Interviewer: The target is a HIRAN domain-containing protein from Azospirillum argentinense: MFEFAILAWKIDYSFTSNPGRFARGPYEEYQHLEVITRLVRPVRHAGKTVTVVLLGKRGTDAILNAPERSADTAPHVGTLTMRGEHRQYLGALPATAVWGLVAALGADKVRAITMNGTALSRGSASIHWISFTDALEPDEDPA

The starting nanobody, numbered sequentially along its chain, is: EVQLVESGGGVVQPGGSLRLSCVASRITIANNVMAWYRQTPGNQRDWLATILPRRPPEYADSVKGRFTVSRDNAKNTVYLQMNSLRPEDTALYYCRDEINSYWGQGTLVTVSS

Predicted structure:
């Protein structure tokens, strides 16, 4: 379980036409929500700054019901990297969820992020659960 | 179906260089987030580098200064230039579409005398 306090955030958005035949359609969008956080749990990493990058997937609500698209890995929602000064979560959400989070962040109704996944191995963890809440849970005694 | 095909792996001596390629189909890489990972037996995949639209590339500390990620939008291809290779860089190297969660099948790099 990883828990983070939100410090700041910013959103970058672009909408573009696709000039080639490499894309699924004539238009693409790019959503990059960057949330600057301080890790609170586990205590051994507490105080470290972690950037949470949330990318918007196209395809909207169909993503939630789509079959797994990776042939070689179990489903997961993103990757947490804790290697030296590179401390980042990178994951994708439905595009509509990213906009909902931007609105909630702007209204100061999301102040904490929690994650669960595999243990850190060689500085990385596969995350299979991420949650956004209005408050951190009260601090438990440091281990 | 989105496909990512890595190539350029091989055997090199310590201190040598290799350039890996990742050719994408059914997605446009220009406005996508692409990354390189590597895996040794018995371990999960380690993140190495990420290339994002309109932002500087990001690197793991272990490869910063030795590896460079770039893209060629006309060829829909992402590259990993690997310099000053070490025996500990021996691994199976993967590219990944970070937005759509697709992996390539990997290309093997072996650094040995």
């Amino acid at each position: 379980m990883f828990e983070f306090a939100i410090l700041a955030w910013k959103i970058d958005y672009s909408f573009t036409s696709n000039p080639g035949r490499f894309a699924r359609g004539p238009y693409e969008e790019y959503q990059h929500l960057e949330v600057i956080t301080r890790l609170v749990r586990p205590v051994r990493h507490a105080g470290k700054t972690v950037t949470v990058v949330l990318l918007g997937k196209r395809g909207t609500d169909a993503i939630l019901n789509a079959p797994e698209r990776s042939a070689d890995t179990a489903p997961h929602v993103g990757t947490l990297t804790m290697r030296g000064e590179h401390r980042q979560y990178l994951g994708a959400l439905p595009a509509t969820a990213v906009w909902g989070l931007v609105a909630a962040l702007g209204a100061d109704k999301v102040r904490a992020i929690t994650m669960n996944g595999t243990a850190l191995s060689r500085g990385s963890a596969s995350i299979h659960w991420i949650s956004f809440t209005d408050a951190l849970e009260p601090d438990e005694d440091p281990a | 179906e989105v496909q990512l095909v890595e190539s350029g792996g091989g055997v090199v001596q310590p201190g040598g260089s290799l350039r890996l390629s990742c050719v994408a189909s059914r997605i446009t890489i220009a406005n996508n987030v692409m990354a390189w990972y590597r895996q040794t037996p018995g371990n999960q995949r380690d993140w190495l580098a990420t290339i994002l639209p309109r932002r500087p590339p990001e690197y793991a500390d272990s490869v910063k200064g030795r590896f460079t990620v770039s893209r060629d939008n006309a060829k829909n291809t992402v590259y990993l230039q690997m310099n000053s290779l070490r025996p500990e860089d021996t691994a199976l190297y993967y590219c990944r579409d970070e937005i759509n969660s697709y992996w390539g099948q990997g290309t093997l790099v072996t650094v040995s005398s």

Designer: All structures and binding outcomes here are computed predictions, not measurements.

Interviewer: Is binding worse or better with the binder replacements R55K/Y59R/S101R?

Designer: Worse, by prediction. In the parent, binder R55 forms a salt bridge with target D12 and rests against target H32, while binder Y59 and S101 make only glancing contacts. Lysine keeps the charge but lacks arginine's flat, branched tip, which may matter here. The variant cannot be placed reliably, though, and no replacement can be blamed alone.

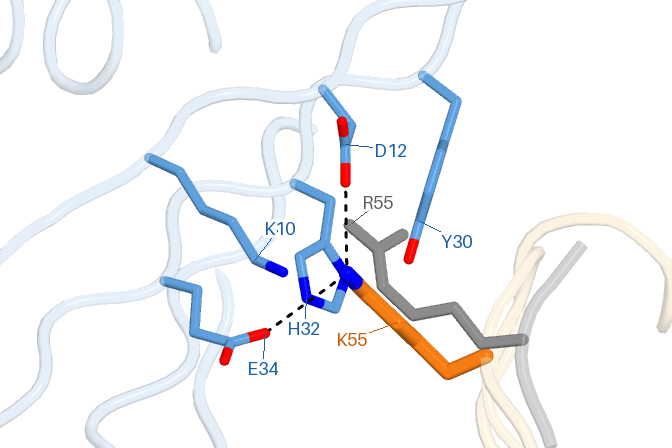
Binder R55K near target D12, H32 and E34, with the old side chain gray, the new one orange and target residues blue. Only one of the repeated predictions is pictured each time, with dashes for its possible hydrogen bonds; the discussion ignores those that don't recur across predictions.

Interviewer: How should T28I rank against the parent?

Designer: Below it in predicted binding. Binder T28, in CDR1, brushes target N18, F22, A23 and E28. Isoleucine adds bulk and removes a hydroxyl, which may suit these partly polar surroundings poorly, but there is no dependable model of the variant complex to check.

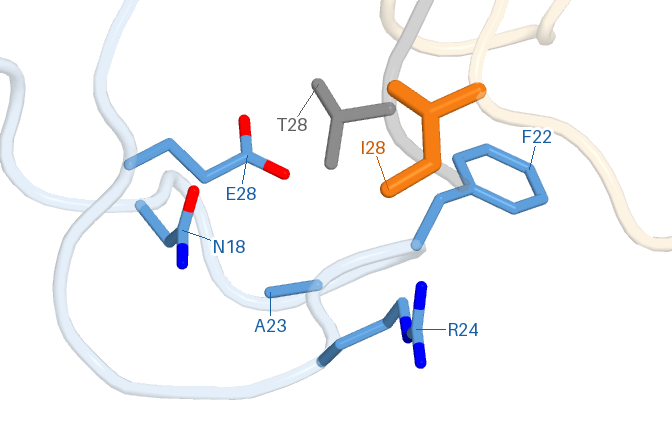
Binder T28I with target N18, F22, A23, R24 and E28.

Interviewer: Does P53M/R54S/Y102D enhance binding?

Designer: No, it reduces predicted binding. In the parent, binder P53 lies against target Y30, binder R54 hydrogen-bonds to target S14, and binder Y102 grazes target R24 and R69. Losing the rigid proline could loosen CDR2, but the variant's placement is uncertain and the three effects cannot be separated.

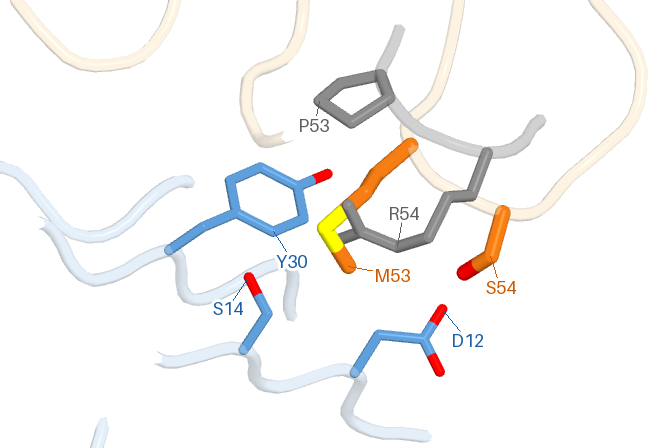
Binder P53M/R54S with target D12, S14 and Y30.

Interviewer: Would the nanobody bind better or worse after R26T/Y59F/Y102W?

Designer: Worse, the prediction suggests, so the starting design remains the parent. Binder R26 meets target F22 through a backbone-to-backbone hydrogen bond, which threonine could also make, and both binder tyrosines are peripheral. These contacts do not explain the loss, and the variant has no trustworthy bound arrangement.

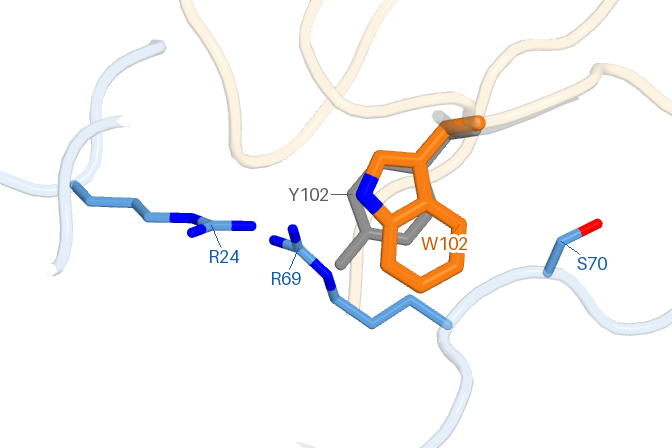
Binder Y102W, overlaid on the parent's pose, with target R24, R69 and S70.

Interviewer: How does E98V affect the thermodynamic favourability of binding?

Designer: It is predicted to go up, and this variant becomes the parent. Binder position 98, in CDR3, sits against target L90 before and after. Valine probably suits that hydrophobic neighbour better than glutamate, whose charge is costly to shield from water. Hydrogen bonds also appear elsewhere: the binder's R26 backbone to target R24, binder T28 to the target's A23 backbone, and binder Y37 to target T79.

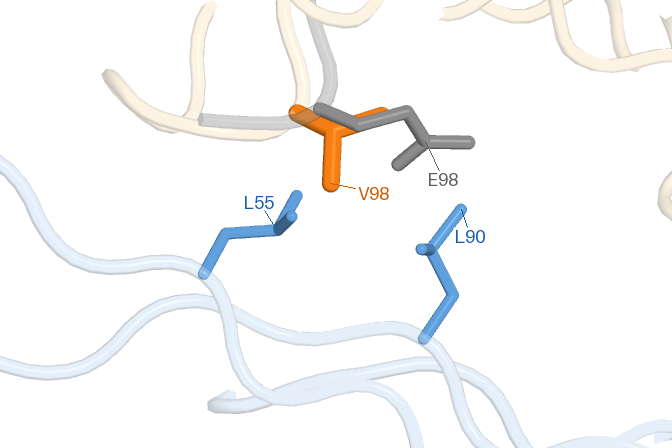
Binder E98V with target L55 and L90.

Interviewer: Is the effect of T28S/V98E/I99L on affinity positive, negative or null?

Designer: Strongly negative in the prediction, so the parent stays. Restoring glutamate where binder V98 meets target L90 undoes the previous gain and probably contributes. The other replacements could disturb binder T28's hydrogen bond to the target's A23 backbone, or binder I99's fit against target L55 and K57. The variant has no reliable pose, and each replacement's share is unknown.

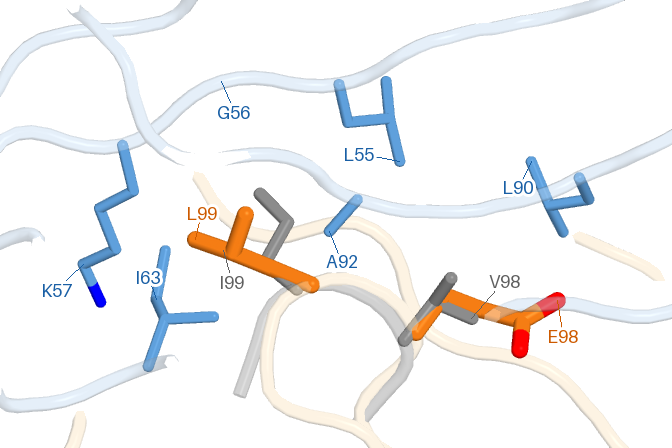
Binder V98E/I99L, overlaid on the parent's pose, with target L55, K57 and L90.

Interviewer: Is binding worse or better with L52F?

Designer: Neither; predicted binding is about the same, and the replacement is not kept. Binder L52, in CDR2, only skims target Y30 and H32, whereas phenylalanine settles against target H32 and L90. Meanwhile, binder Y102 loses its packing with target R69, so closer contact in one place may be offset in another.

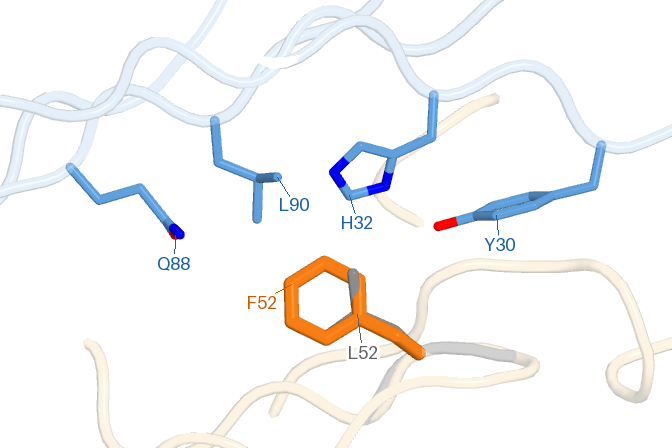
Binder L52F with target Y30, H32, Q88 and L90.

Interviewer: Where does L52Y/N100D/Y102V rank against the parent?

Designer: Above it in predicted binding, and all three carry forward. Binder Y52 lays its ring against target H32, and binder D100 turns a faint contact with target K57 into a salt bridge. The smaller binder V102 hardly reaches target R69, and binder T28 and R54 lose their hydrogen bonds to target A23 and S14. Aromatic packing and charge pairing could both help, but neither is isolated.

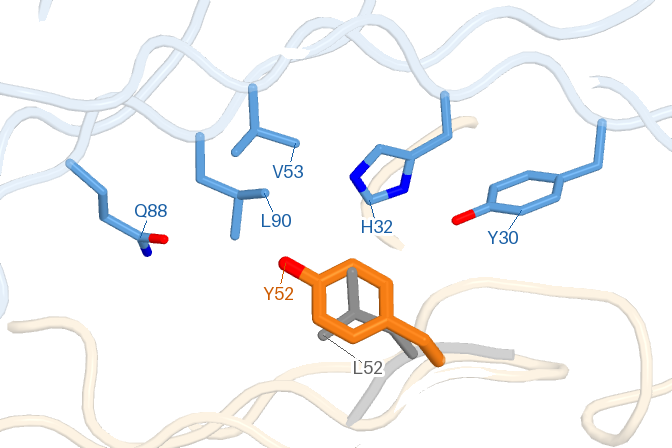
Binder L52Y with target Y30, H32, Q88 and L90.

Interviewer: Does S101M enhance binding?

Designer: Yes, it enhances predicted binding and joins the parent. Binder S101 only grazes target R69, while methionine's long, flexible side chain reaches target V77. That added hydrophobic contact is a plausible cause. Binder D100 also gains a salt bridge with target R24, although binder W47 loses its packing against target T81.

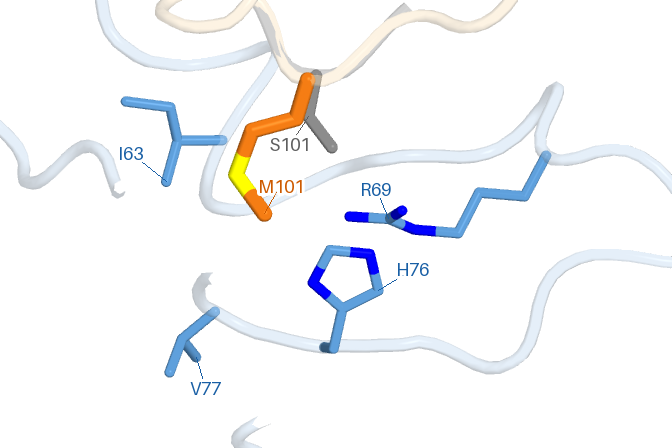
Binder S101M with target I63, R69, H76 and V77.

Interviewer: Would the nanobody bind better or worse after P53I/E58H/M101A?

Designer: Worse, as modelled, so none is kept. Binder I53 retains the contact with target Y30. Binder H58 removes a negative charge near target E34, stays against target H86 and hydrogen-bonds to target Q88, all of which looks helpful. Binder A101, however, no longer reaches target V77. That loss fits the previous trial, though framework contacts also shift and the other replacements may contribute.

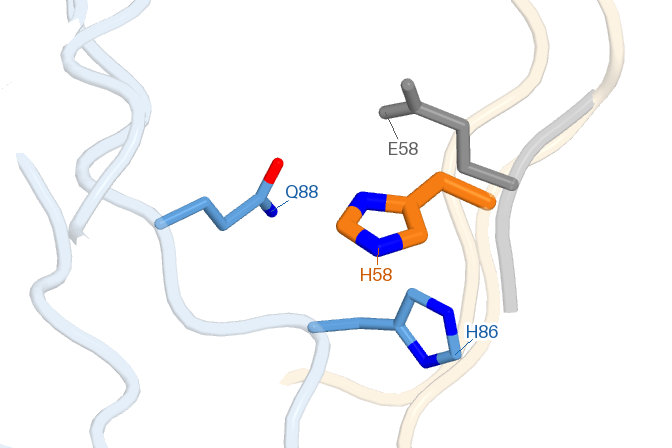
Binder E58H with target H86 and Q88.

Interviewer: What does R26K do to the favourability of binding?

Designer: It is predicted to be essentially unaffected, and the parent stays. Binder position 26 hydrogen-bonds to target R24 through its backbone with either residue, which probably explains the tolerance. In the framework, binder Q44 trades target T118 for target S124 and A125.

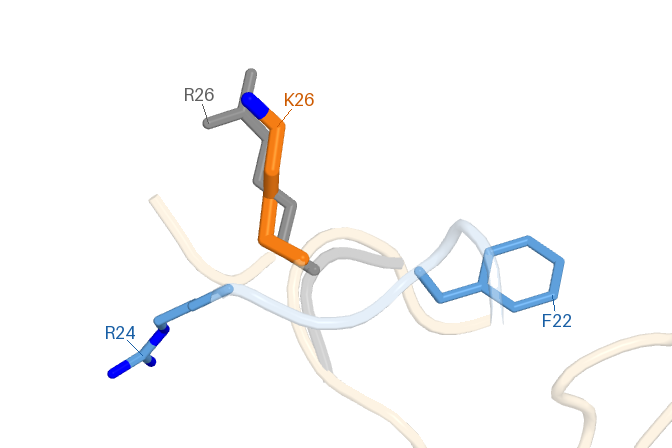
Binder R26K with target F22 and R24.

Interviewer: Is the effect of D100H on affinity positive, negative or null?

Designer: About null in the prediction, so it is not adopted. Binder D100's salt bridges with target R24 and K57 give way to histidine resting against that lysine. Among other shifts, the binder's N31 backbone gains a hydrogen bond to target K57, while binder N32 loses one to target E28. The gains and losses may cancel.

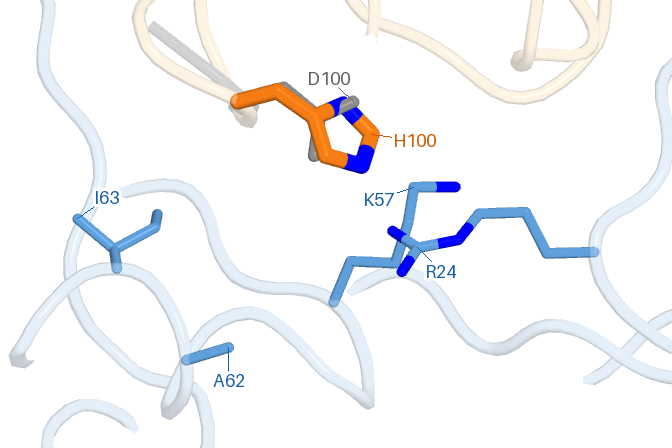
Binder D100H with target R24, K57, A62 and I63.

Interviewer: And is binding worse or better with D100Q?

Designer: Neither; computed binding is similar, and the parent is unchanged. Glutamine gives up both salt bridges and only brushes target K57 and I63, while binder T28 regains its hydrogen bond to the target's A23 backbone. Together with histidine, this suggests the bridges bring little net benefit, perhaps because water competes for those charges.

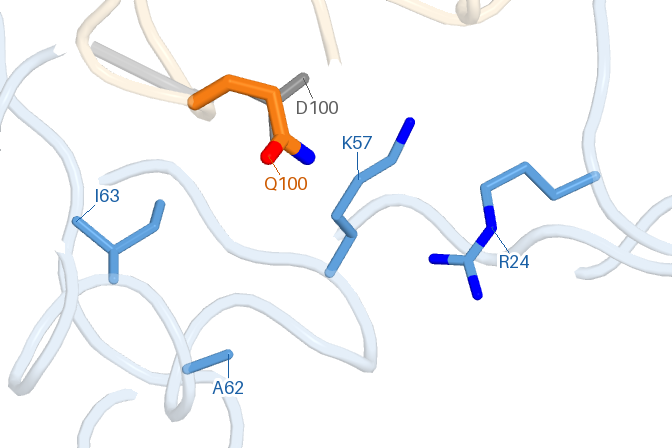
Binder D100Q with target R24, K57, A62 and I63.

Interviewer: How should Y59W rank against the parent?

Designer: Level with it in predicted binding, so tyrosine stays. Either ring at binder position 59 scarcely reaches target H86, so the added bulk seems to find nothing to fill. Binder Q44 gains contacts with target S124 and A125 without evident benefit.

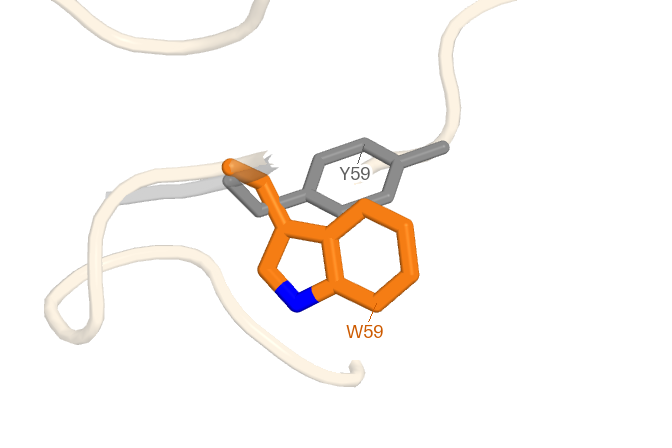
Binder Y59W, with no target residue near enough to be drawn.

Interviewer: Does N32D/R54S/D100N enhance binding?

Designer: Yes, predicted binding improves, and all three are kept. Binder position 32 exchanges a hydrogen bond to target E28 for a salt bridge with target K57, while binder position 100 loses its bridges and has no stable partner. The acid facing target K57 thus moves from CDR3 to CDR1, where it may be better placed. Binder position 54 makes no lasting contact before or after. CDR1 also rearranges, with binder T28 engaging target F22 as binder R26 and I27 lose backbone hydrogen bonds. No single replacement can take the credit.

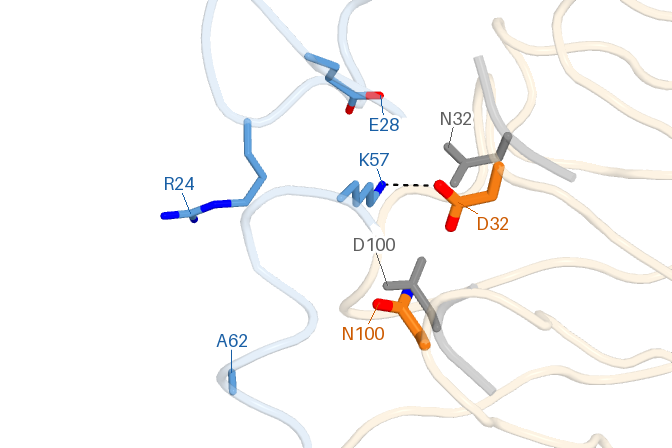
Binder N32D/D100N with target R24, E28, K57 and A62.

Interviewer: Which design is best overall?

Designer: The one carrying N32D/L52Y/R54S/E98V/S101M/Y102V, predicted to bind far better than the start and with a confidently modelled interface: EVQLVESGGGVVQPGGSLRLSCVASRITIANDVMAWYRQTPGNQRDWLATIYPSRPPEYADSVKGRFTVSRDNAKNTVYLQMNSLRPEDTALYYCRDVINMVWGQGTLVTVSS

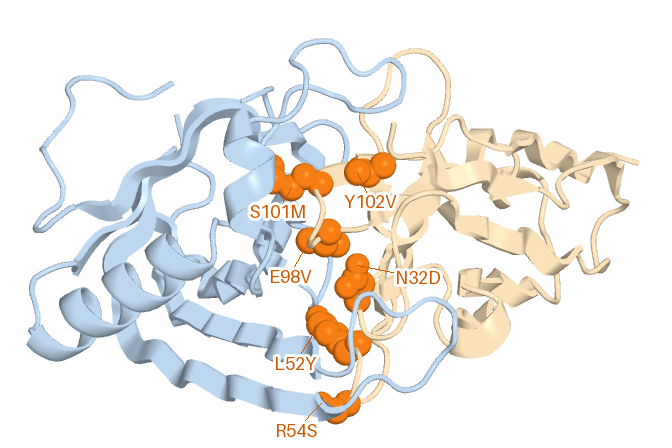
The final complex, with the target pale blue, the binder pale orange and side chains that differ from the start as orange spheres.

Interviewer: What does this target want from a binder?

Designer: Most clearly, the predictions favor hydrophobic side chains in CDR3. Binder V98 covers target L55, L90 and G91, and binder M101 meets target I63 and V77; each is supported by a single replacement. Between them, binder I99 rests on target L55 and K57.

Less directly, they favor an acid at binder 32 facing target K57, a tyrosine at binder 52 against target H32, and keeping binder T28 by target F22, binder P53 by target Y30, and binder R55 paired with target D12 and E34. The framework takes part too, with binder D46 bridging target R83 and R122, and binder Y37 and W103 meeting target T79, though no trial varies these.

The predictions argue against glutamate at binder 98, isoleucine at 28 and a short side chain at 101. They offer little reward for enlarging binder 59 or insisting on a salt bridge from binder 100.